# Supplementary Note: Nanobody mutations against the RNA polymerase omega subunit of an Armatimonadota bacterium

The binder covers a compact surface made from two helices and the loops beside them. One helix ends in an acidic side chain and runs into a loop with a greasy stretch. The other, near the end of the chain shown, presents an aromatic ring and several acidic groups. The target is DNA-directed RNA polymerase subunit omega, possibly a single domain of it; omega is a small subunit of the bacterial enzyme. The binder is a nanobody, whose three CDR loops and part of its framework face this surface. All structures and binding outcomes described here were computed from modelled complexes, not measured.

Target sequence: MSTRPPVCAETEGKRRNTYELVVLAAKRARQLREGAMCLVEPQPANPLTAALAEIAEGKIDSEYVQEVAEG

Starting nanobody sequence: QVKLEESGGGLVQAGGSLRLSCAASERTLPNIIFAWFRQAPGAEREFVAVIRWKTGRTYYADSVKGRFTISRDNAKVTVYLQMNNLKREDTAVYFCAVQVLLISGGERRYEYYWGQGTQVTVSS

Computed backbone of the complex, before any changes:
């Protein structure tokens, strides 16, 4: 109940379409559930929260997520 | 099991440069991603840079863009972090990490391994 999700902060100067953000976050959250290395520390327990934090901090984009999935 | 061995840390004056190395013990690793993280005293560990082994594609934390360059040596399973224009804020233990994708029985699983860390100290 007192858990606070990581802030899904706006990316400075790089505002994305909300739909595109949701799709990217969902794809990344799946990778994190599959055990992928999270690029923010501490890693939020909720994979979607973690993915949103990574995006907000500018650590991932759609190209990175695609490359992680392809191997 | 992948073992990682970092080297190249040390003491350097602000504005100077260092080159860190990370050598992996395993040669045939499908779907490898190498990363550098750092942890300053009293701070959370933070992402620095990542390189995809196969393509060489890289991504950087905003705080190091333009100053740090991650690269690889295809002849050895080794990645480097070239750190230029170092600042006091860059003082930290730097960790190498490698992520691999494993597929077993149709199930996808990512695993990752950490090195022991190498100290970088920037004095002014």
């Amino acid at each position: 109940m007192s858990t606070r999700p990581p802030v899904c902060a706006e990316t400075e100067g790089k505002r994305r379409n909300t739909y595109e953000l949701v799709v990217l976050a969902a794809k990344r959250a799946r990778q994190l559930r599959e055990g992928a290395m999270c690029l923010v520390e501490p890693q939020p327990a909720n994979p979607l929260t973690a993915a949103l934090a990574e995006i907000a901090e500018g650590k991932i984009d759609s190209e990175y997520v695609q490359e992680v999935a392809e191997g | 099991q992948v073992k990682l061995e970092e080297s190249g840390g040390g003491l350097v004056q602000a504005g100077g440069s260092l080159r860190l190395s990370c050598a992996a013990s395993e040669r045939t690793l499908p779907n490898i991603i190498f990363a550098w993280f750092r942890q300053a005293p009293g701070a959370e560990r933070e992402f620095v840079a990542v390189i995809r082994w196969k393509t060489g594609r890289t991504y950087y934390a905003d705080s190091v863009k333009g100053r740090f360059t991650i690269s690889r040596d295809n002849a050895k399973v080794t990645v480097y972090l070239q750190m230029n224009n170092l600042k006091r804020e860059d003082t930290a233990v730097y960790f190498c990490a490698v992520q691999v994708l494993l597929i077993s029985g149709g199930e996808r699983r990512y695993e990752y391994y950490w090195g022991q860390g190498t100290q970088v100290t920037v004095s002014s």

Residues are numbered sequentially along each chain, not by an antibody scheme. In the starting model, the nanobody's Phe37 and Phe47 lay against the target's Leu39, and Arg45 sat beside Glu41. CDR2 faced the helix carrying Glu63, Tyr64 and Glu67, while CDR3 ran along Glu34 to Met37. Each variant below was compared with the working design, meaning the best design at that point.

## 1. Arg57 to Ser

Arg57, in CDR2, formed salt bridges with the target's Glu63 and Glu67 and lay against Glu67. The mutation to Ser was predicted to weaken binding, and the working design stayed as it was. The variant could not be placed reliably, so its new contacts are unknown. The likely reason is the loss of a positive charge facing two acidic residues.

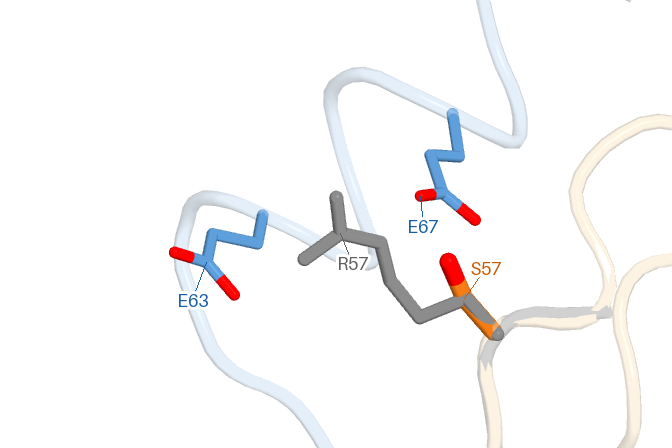
Arg57 to Ser laid onto the earlier design's pose, with the old side chain in gray, the new one in orange and target residues Glu63 and Glu67 in blue. Here and below, any dashes link polar atoms that lie close in one sampled model; a bond that most other predictions lack is treated as absent in the text.

## 2. Ala35 to Lys

Ala35, in CDR1, was a small residue resting against the target's Met37. With Lys in its place, the variant came out behind in the prediction and was set aside. No dependable model of the new interface was available. A long, charged side chain was probably a poor replacement for a small one beside nonpolar Met37.

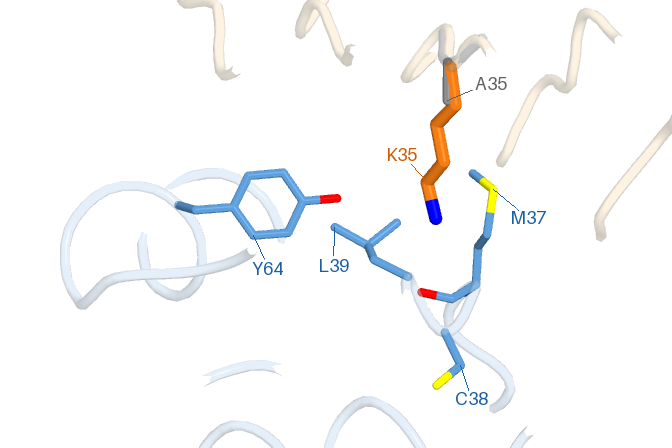
Ala35 to Lys laid onto the earlier design's pose, near target residues Met37, Cys38, Leu39 and Tyr64.

## 3. Arg108 to Tyr

Arg108, in CDR3, made a salt bridge with the target's Glu34, packed against it, and hydrogen-bonded through its side chain to the backbone of Ala69. The predicted effect of Tyr was negative, so Arg108 was retained. The modelled position of Tyr108 was too uncertain to interpret. Tyr is aromatic but carries no positive charge to pair with Glu34, which may account for the result.

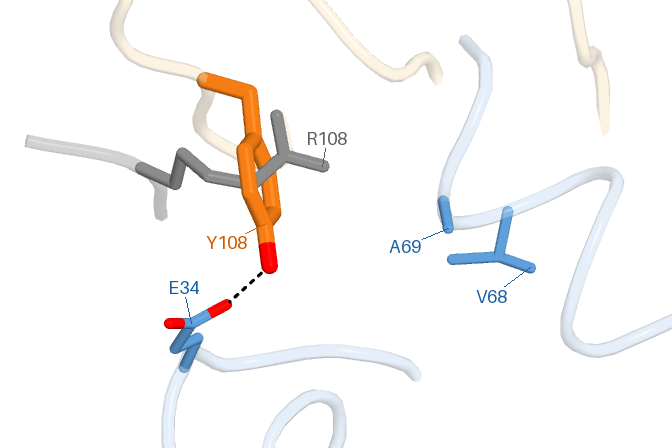
Arg108 to Tyr, shown with target residues Glu34, Val68 and Ala69.

## 4. Gln99 to Ile

Gln99, in CDR3, packed against the target's Ala36 and Met37, and its side chain hydrogen-bonded to the backbone of Met37. The Ile variant ranked lower in the prediction and was not carried forward. Its contacts could not be assigned with confidence. Ile is nonpolar and cannot make that side-chain hydrogen bond, a plausible cause of the loss.

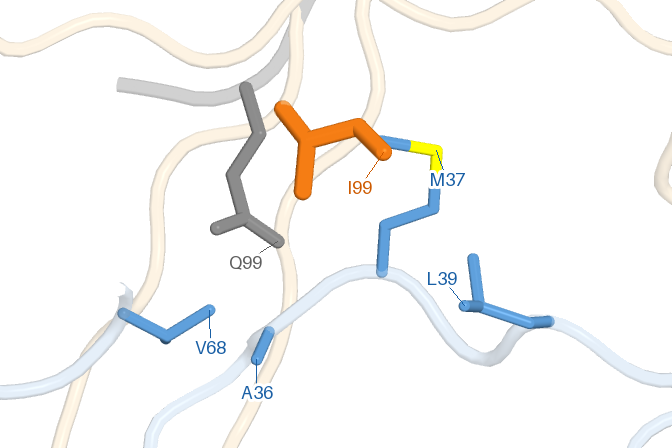
Gln99 to Ile laid onto the earlier design's pose, near target residues Ala36, Met37, Leu39 and Val68.

## 5. Arg108 to Pro

This mutation returned to Arg108 and its contacts with the target's Glu34 and Ala69, this time introducing Pro. It was predicted to diminish binding, leaving the working design unchanged. Again, the model did not settle on a trustworthy arrangement. Pro has neither the charge nor the polar side-chain group that served Arg here, so both interactions were probably lost.

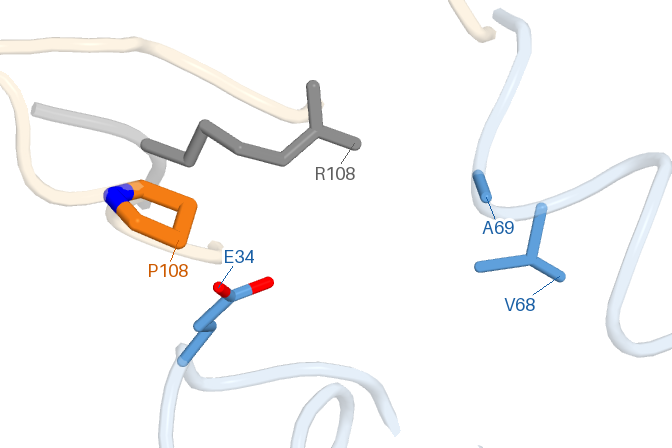
Arg108 to Pro laid onto the earlier design's pose, with target residues Glu34, Val68 and Ala69.

## 6. Tyr110 to Leu

Tyr110, in CDR3, packed against the target's Gln31, Glu34, Gly35, Ala36 and Val68. Its backbone hydrogen-bonded to that of Glu34, and its side chain to the backbone of Val68. Leu came out behind in the prediction, and Tyr110 stayed. The new contacts were not resolved reliably. Leu is nonpolar and lacks an aromatic ring, so it could replace neither the side-chain hydrogen bond nor the ring's broad contact.

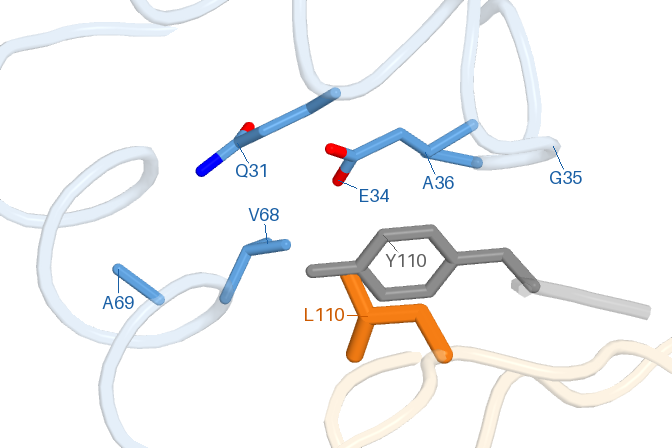
Tyr110 to Leu, shown with target residues Gln31, Glu34, Gly35, Ala36, Val68 and Ala69.

## 7. Gln99 to Phe

Here Gln99, with its packing on the target's Ala36 and Met37 and its hydrogen bond to the Met37 backbone, gave way to Phe. Binding was predicted to weaken, and the mutation was dropped. The variant's interface remained unclear in the model. Phe, like Ile, has no polar side-chain group with which to keep the hydrogen bond.

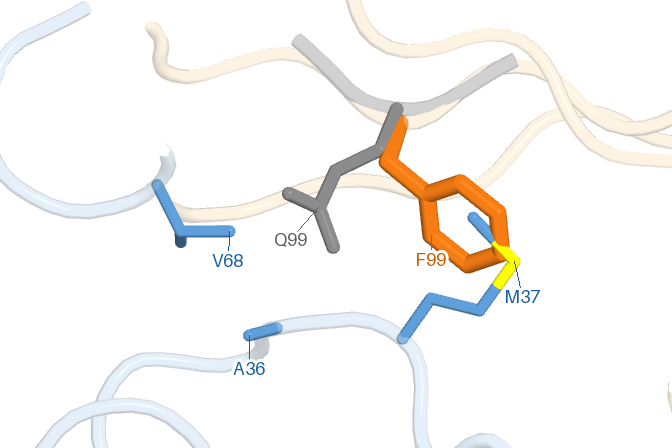
Gln99 to Phe laid onto the earlier design's pose, near target residues Ala36, Met37 and Val68.

## 8. Arg52 to Ile

Arg52, in CDR2, packed against the target's Gly71, the last residue of the chain shown, and its side chain hydrogen-bonded to that residue's backbone. Ile was predicted to strengthen binding by a large margin, and the variant became the working design. Ile52 now lay against Tyr64 and Glu67. Elsewhere, the binder's Arg45 gained a salt bridge with Glu41, and Tyr59 reached Asp61. A nonpolar side chain probably suited the face of Tyr64 better than a charged one.

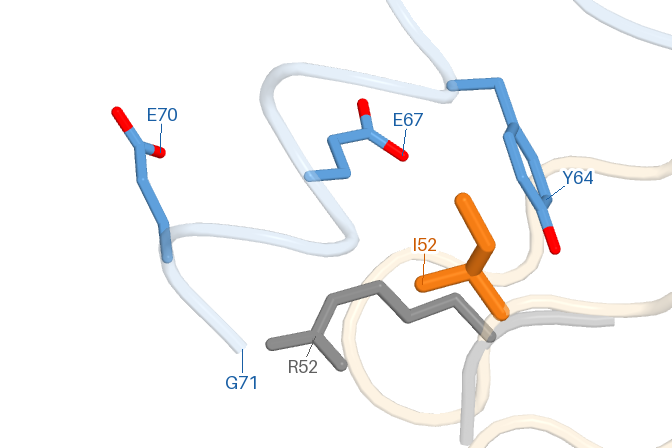
Arg52 to Ile, shown with target residues Tyr64, Glu67, Glu70 and Gly71.

## 9. Gln99 to Glu

With Ile52 in place, Gln99 still packed against the target's Ala36 and Met37 and hydrogen-bonded to the Met37 backbone. Changing it to Glu had a positive predicted effect, and this variant became the new working design. Glu99 kept the hydrogen bond and the contact with Ala36, but not the packing on Met37. In CDR1, Ile32 came to rest on Val68 and Gly71, while the contacts of Asn31 with Gly71 and of Ala35 with Met37 disappeared. The retained hydrogen bond may explain why Glu was tolerated, but the contacts do not show why it surpassed Gln.

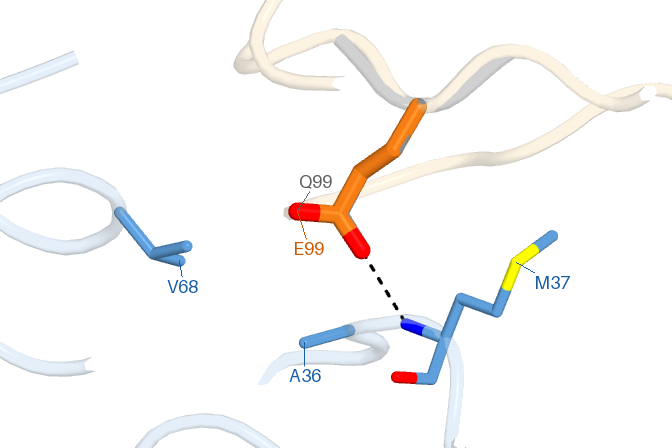
Gln99 to Glu, shown with target residues Ala36, Met37 and Val68.

## 10. Ile33 to Thr

Ile33, in CDR1, packed against the target's Met37 and Tyr64. Thr left the predicted ranking essentially level, so Ile33 was kept. Thr33 made only slight contact with Tyr64 and Val68, and Ile32 lost its contacts with Val68 and Gly71. Ala35 and Glu99 now met Met37, which may have compensated.

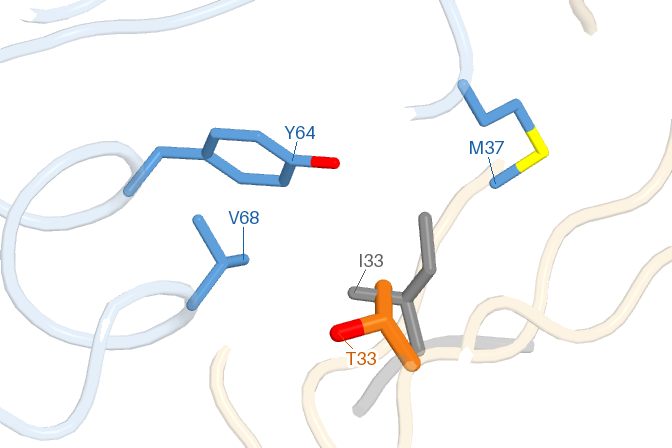
Ile33 to Thr, shown with target residues Met37, Tyr64 and Val68.

## 11. Arg108 to Lys

In the current working design, Arg108 packed against the target's Glu34 and hydrogen-bonded to the Ala69 backbone. Its replacement by Lys ranked lower in the prediction and was not adopted. Lys108 kept the hydrogen bond but lost the packing on Glu34. Positive charge alone therefore seemed insufficient, perhaps because the slimmer Lys covers less of Glu34.

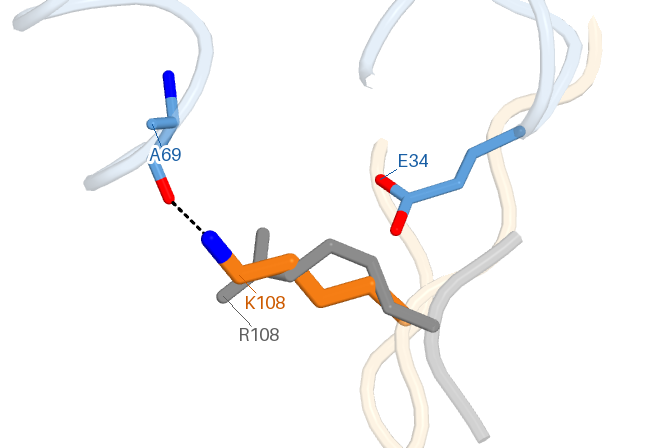
Arg108 to Lys, shown with target residues Glu34 and Ala69.

## 12. Thr55 to Ser

Thr55, in CDR2, hydrogen-bonded to the target's Glu67 and packed against it. Exchanging it for Ser made no appreciable difference to predicted binding, and Thr55 remained. Ser55 preserved the hydrogen bond but not the packing. Its similar small, polar character probably explains the even result.

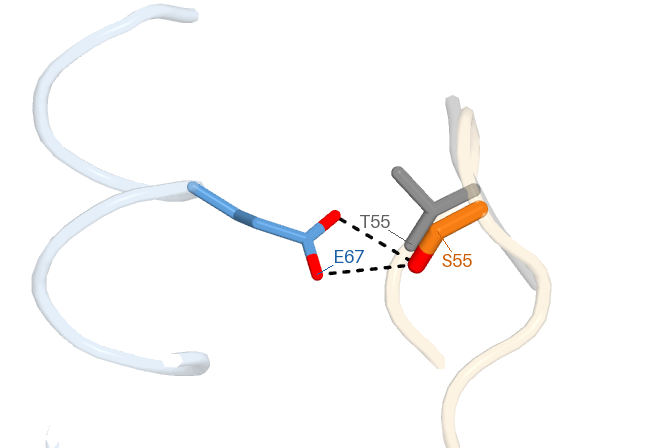
Thr55 to Ser, shown with target residue Glu67.

## 13. Arg109 to Ser

Arg109, in CDR3, sat at the edge of the interface, with only marginal contact to the target's Glu34. The Ser variant was nevertheless predicted to diminish binding, and the working design held. Ser109 touched Glu34 just as lightly. Several CDR1 contacts rearranged, but the contacts give no clear reason for the drop.

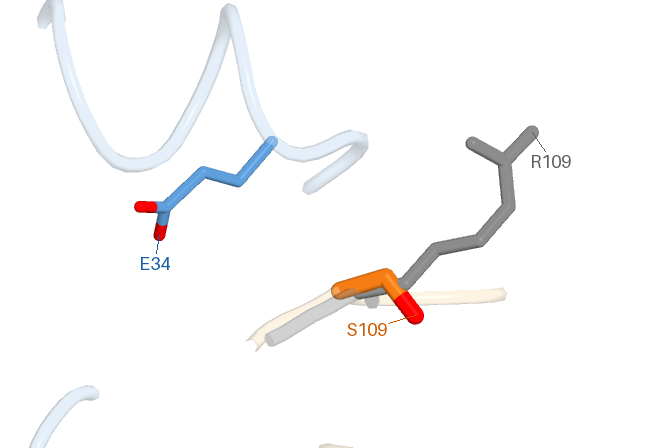
Arg109 to Ser, shown with target residue Glu34.

## 14. Tyr110 to Arg

Tyr110 still had its broad packing against the target, its backbone hydrogen bond to Glu34 and its side-chain hydrogen bond to the Val68 backbone. Arg came out far behind in the prediction and was rejected. Arg110 kept both hydrogen bonds and added a salt bridge with Glu34, yet no longer packed on Gln31 or Val68. Losing the aromatic surface probably cost more than the new charge pair returned.

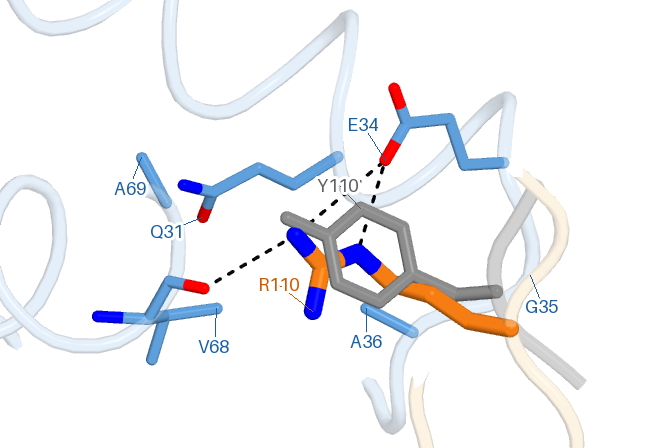
Tyr110 to Arg, shown with target residues Gln31, Glu34, Gly35, Ala36, Val68 and Ala69.

## 15. Ile52 to Phe

Ile52 packed against the target's Tyr64. Phe was predicted to weaken binding greatly, so Ile52 was retained. The whole pose shifted: Phe52 lay against Ile60, Asp61 and Tyr64, Lys54 formed a salt bridge with Glu67, and Ile32 lost its contacts with Val68 and Gly71. Phe is also nonpolar, so its larger size is the likelier problem.

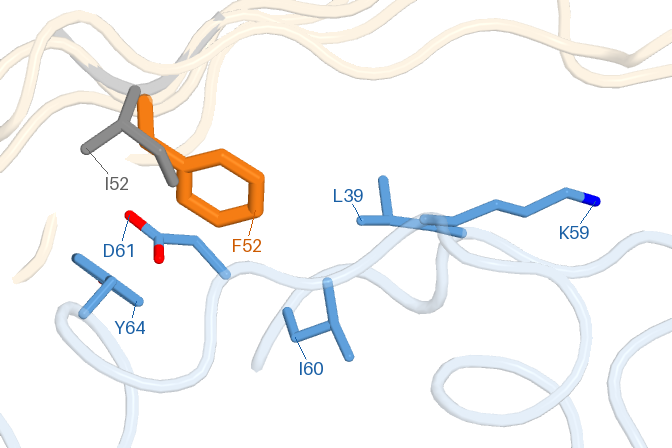
Ile52 to Phe, with the old binder laid onto the new pose, near target residues Leu39, Lys59, Ile60, Asp61 and Tyr64.

## 16. Leu101 to His

Leu101, in CDR3, made only fleeting contact with the target's Gly71. The predicted effect of His was negative, and the mutation was not kept. His101 did gain packing on Gly71 and a side-chain hydrogen bond to its backbone, while Ile32 lost its contacts with Val68 and Gly71. The local gains run against the outcome, which the contacts leave unexplained.

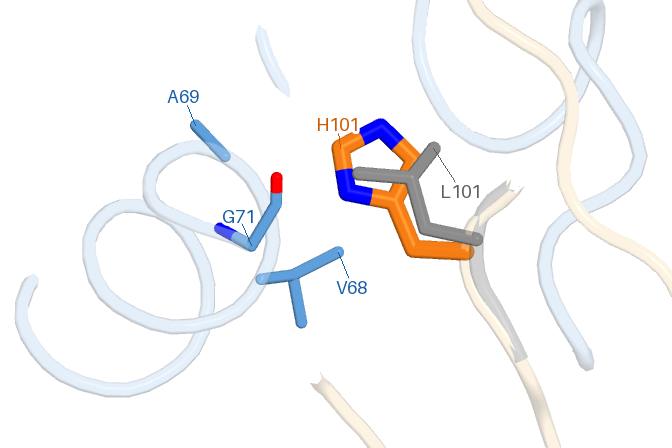
Leu101 to His, shown with target residues Val68, Ala69 and Gly71.

## 17. Thr55 to Asn

Thr55 was revisited, with its hydrogen bond to the target's Glu67 and its packing there. Asn ranked far lower in the prediction, and Thr55 stayed. Asn55 kept the hydrogen bond but lost the packing, as Ser had at no appreciable cost. The contacts therefore do not explain the large drop; the bulkier Asn may simply fit less well.

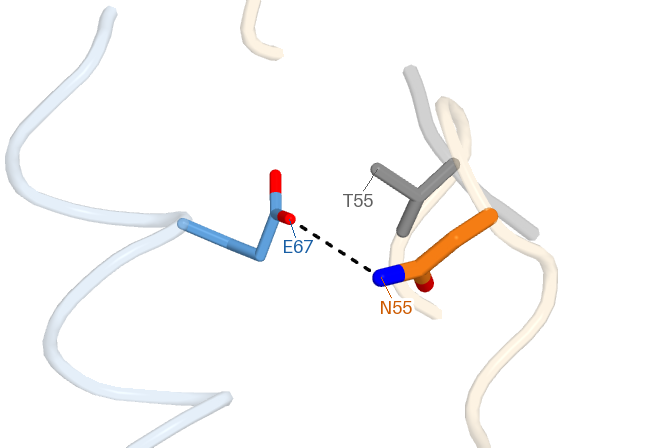
Thr55 to Asn, shown with target residue Glu67.

## 18. Tyr110 to His

The last mutation replaced Tyr110, with its packing and two hydrogen bonds to the target, by His. The variant was predicted to bind less well and was not carried forward. His110 kept the backbone hydrogen bond to Glu34 and packed on Glu34, Gly35 and Ala36. It lost the side-chain hydrogen bond to Val68 and the packing on Gln31 and Val68. The smaller ring probably could not span the same surface.

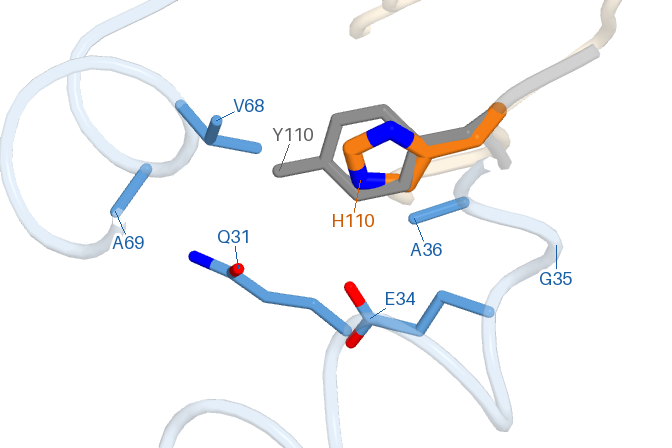
Tyr110 to His, shown with target residues Gln31, Glu34, Gly35, Ala36, Val68 and Ala69.

## The final design

The best design overall was the starting nanobody with two mutations, Arg52 to Ile and Gln99 to Glu. It was predicted to bind far better than the starting design.

Final nanobody sequence: QVKLEESGGGLVQAGGSLRLSCAASERTLPNIIFAWFRQAPGAEREFVAVIIWKTGRTYYADSVKGRFTISRDNAKVTVYLQMNNLKREDTAVYFCAVEVLLISGGERRYEYYWGQGTQVTVSS

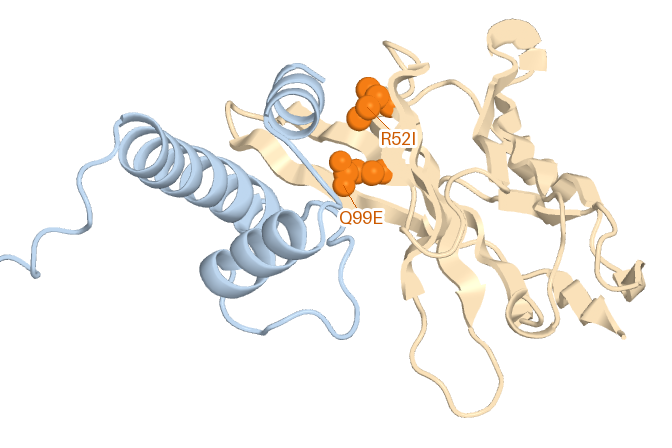
The whole final complex, with the target in pale blue, the binder in pale orange and the side chains that differ from the start as orange spheres.

## What this target wants from a binder

The predictions favor a CDR2 that combines a nonpolar contact with charge. At binder position 52, beside the target's Tyr64, they favor a mid-sized nonpolar side chain: Ile surpassed Arg, while Phe shifted the pose and fared much worse. Position 57 should keep Arg, facing Glu63 and Glu67. Position 55 accepts Thr or Ser near Glu67, but not Asn.

In CDR3, position 99 needs a side chain that can hydrogen-bond to the Met37 backbone. Glu was favored over Gln, and the nonpolar Ile and Phe fell behind. Position 108 favors Arg specifically, since Tyr, Pro and even Lys ranked lower beside Glu34 and Ala69. Position 110 favors Tyr, whose ring spans Gln31 to Val68; Leu, His and Arg were all poorer. Leu101 and Arg109 are also best left alone, although their contacts do not show why.

In CDR1, a small residue at position 35 is favored over Lys, while position 33 tolerates either Ile or Thr. The framework residues Phe37, Arg45 and Phe47 also contact the target in the model, but no mutation tested them.

Finally, an added contact is not a reliable sign of improvement. Arg110 gained a salt bridge and His101 a hydrogen bond, yet both variants were predicted to bind less well. The predictions favor preserving well-matched packing and hydrogen bonds over adding polar contacts at their expense.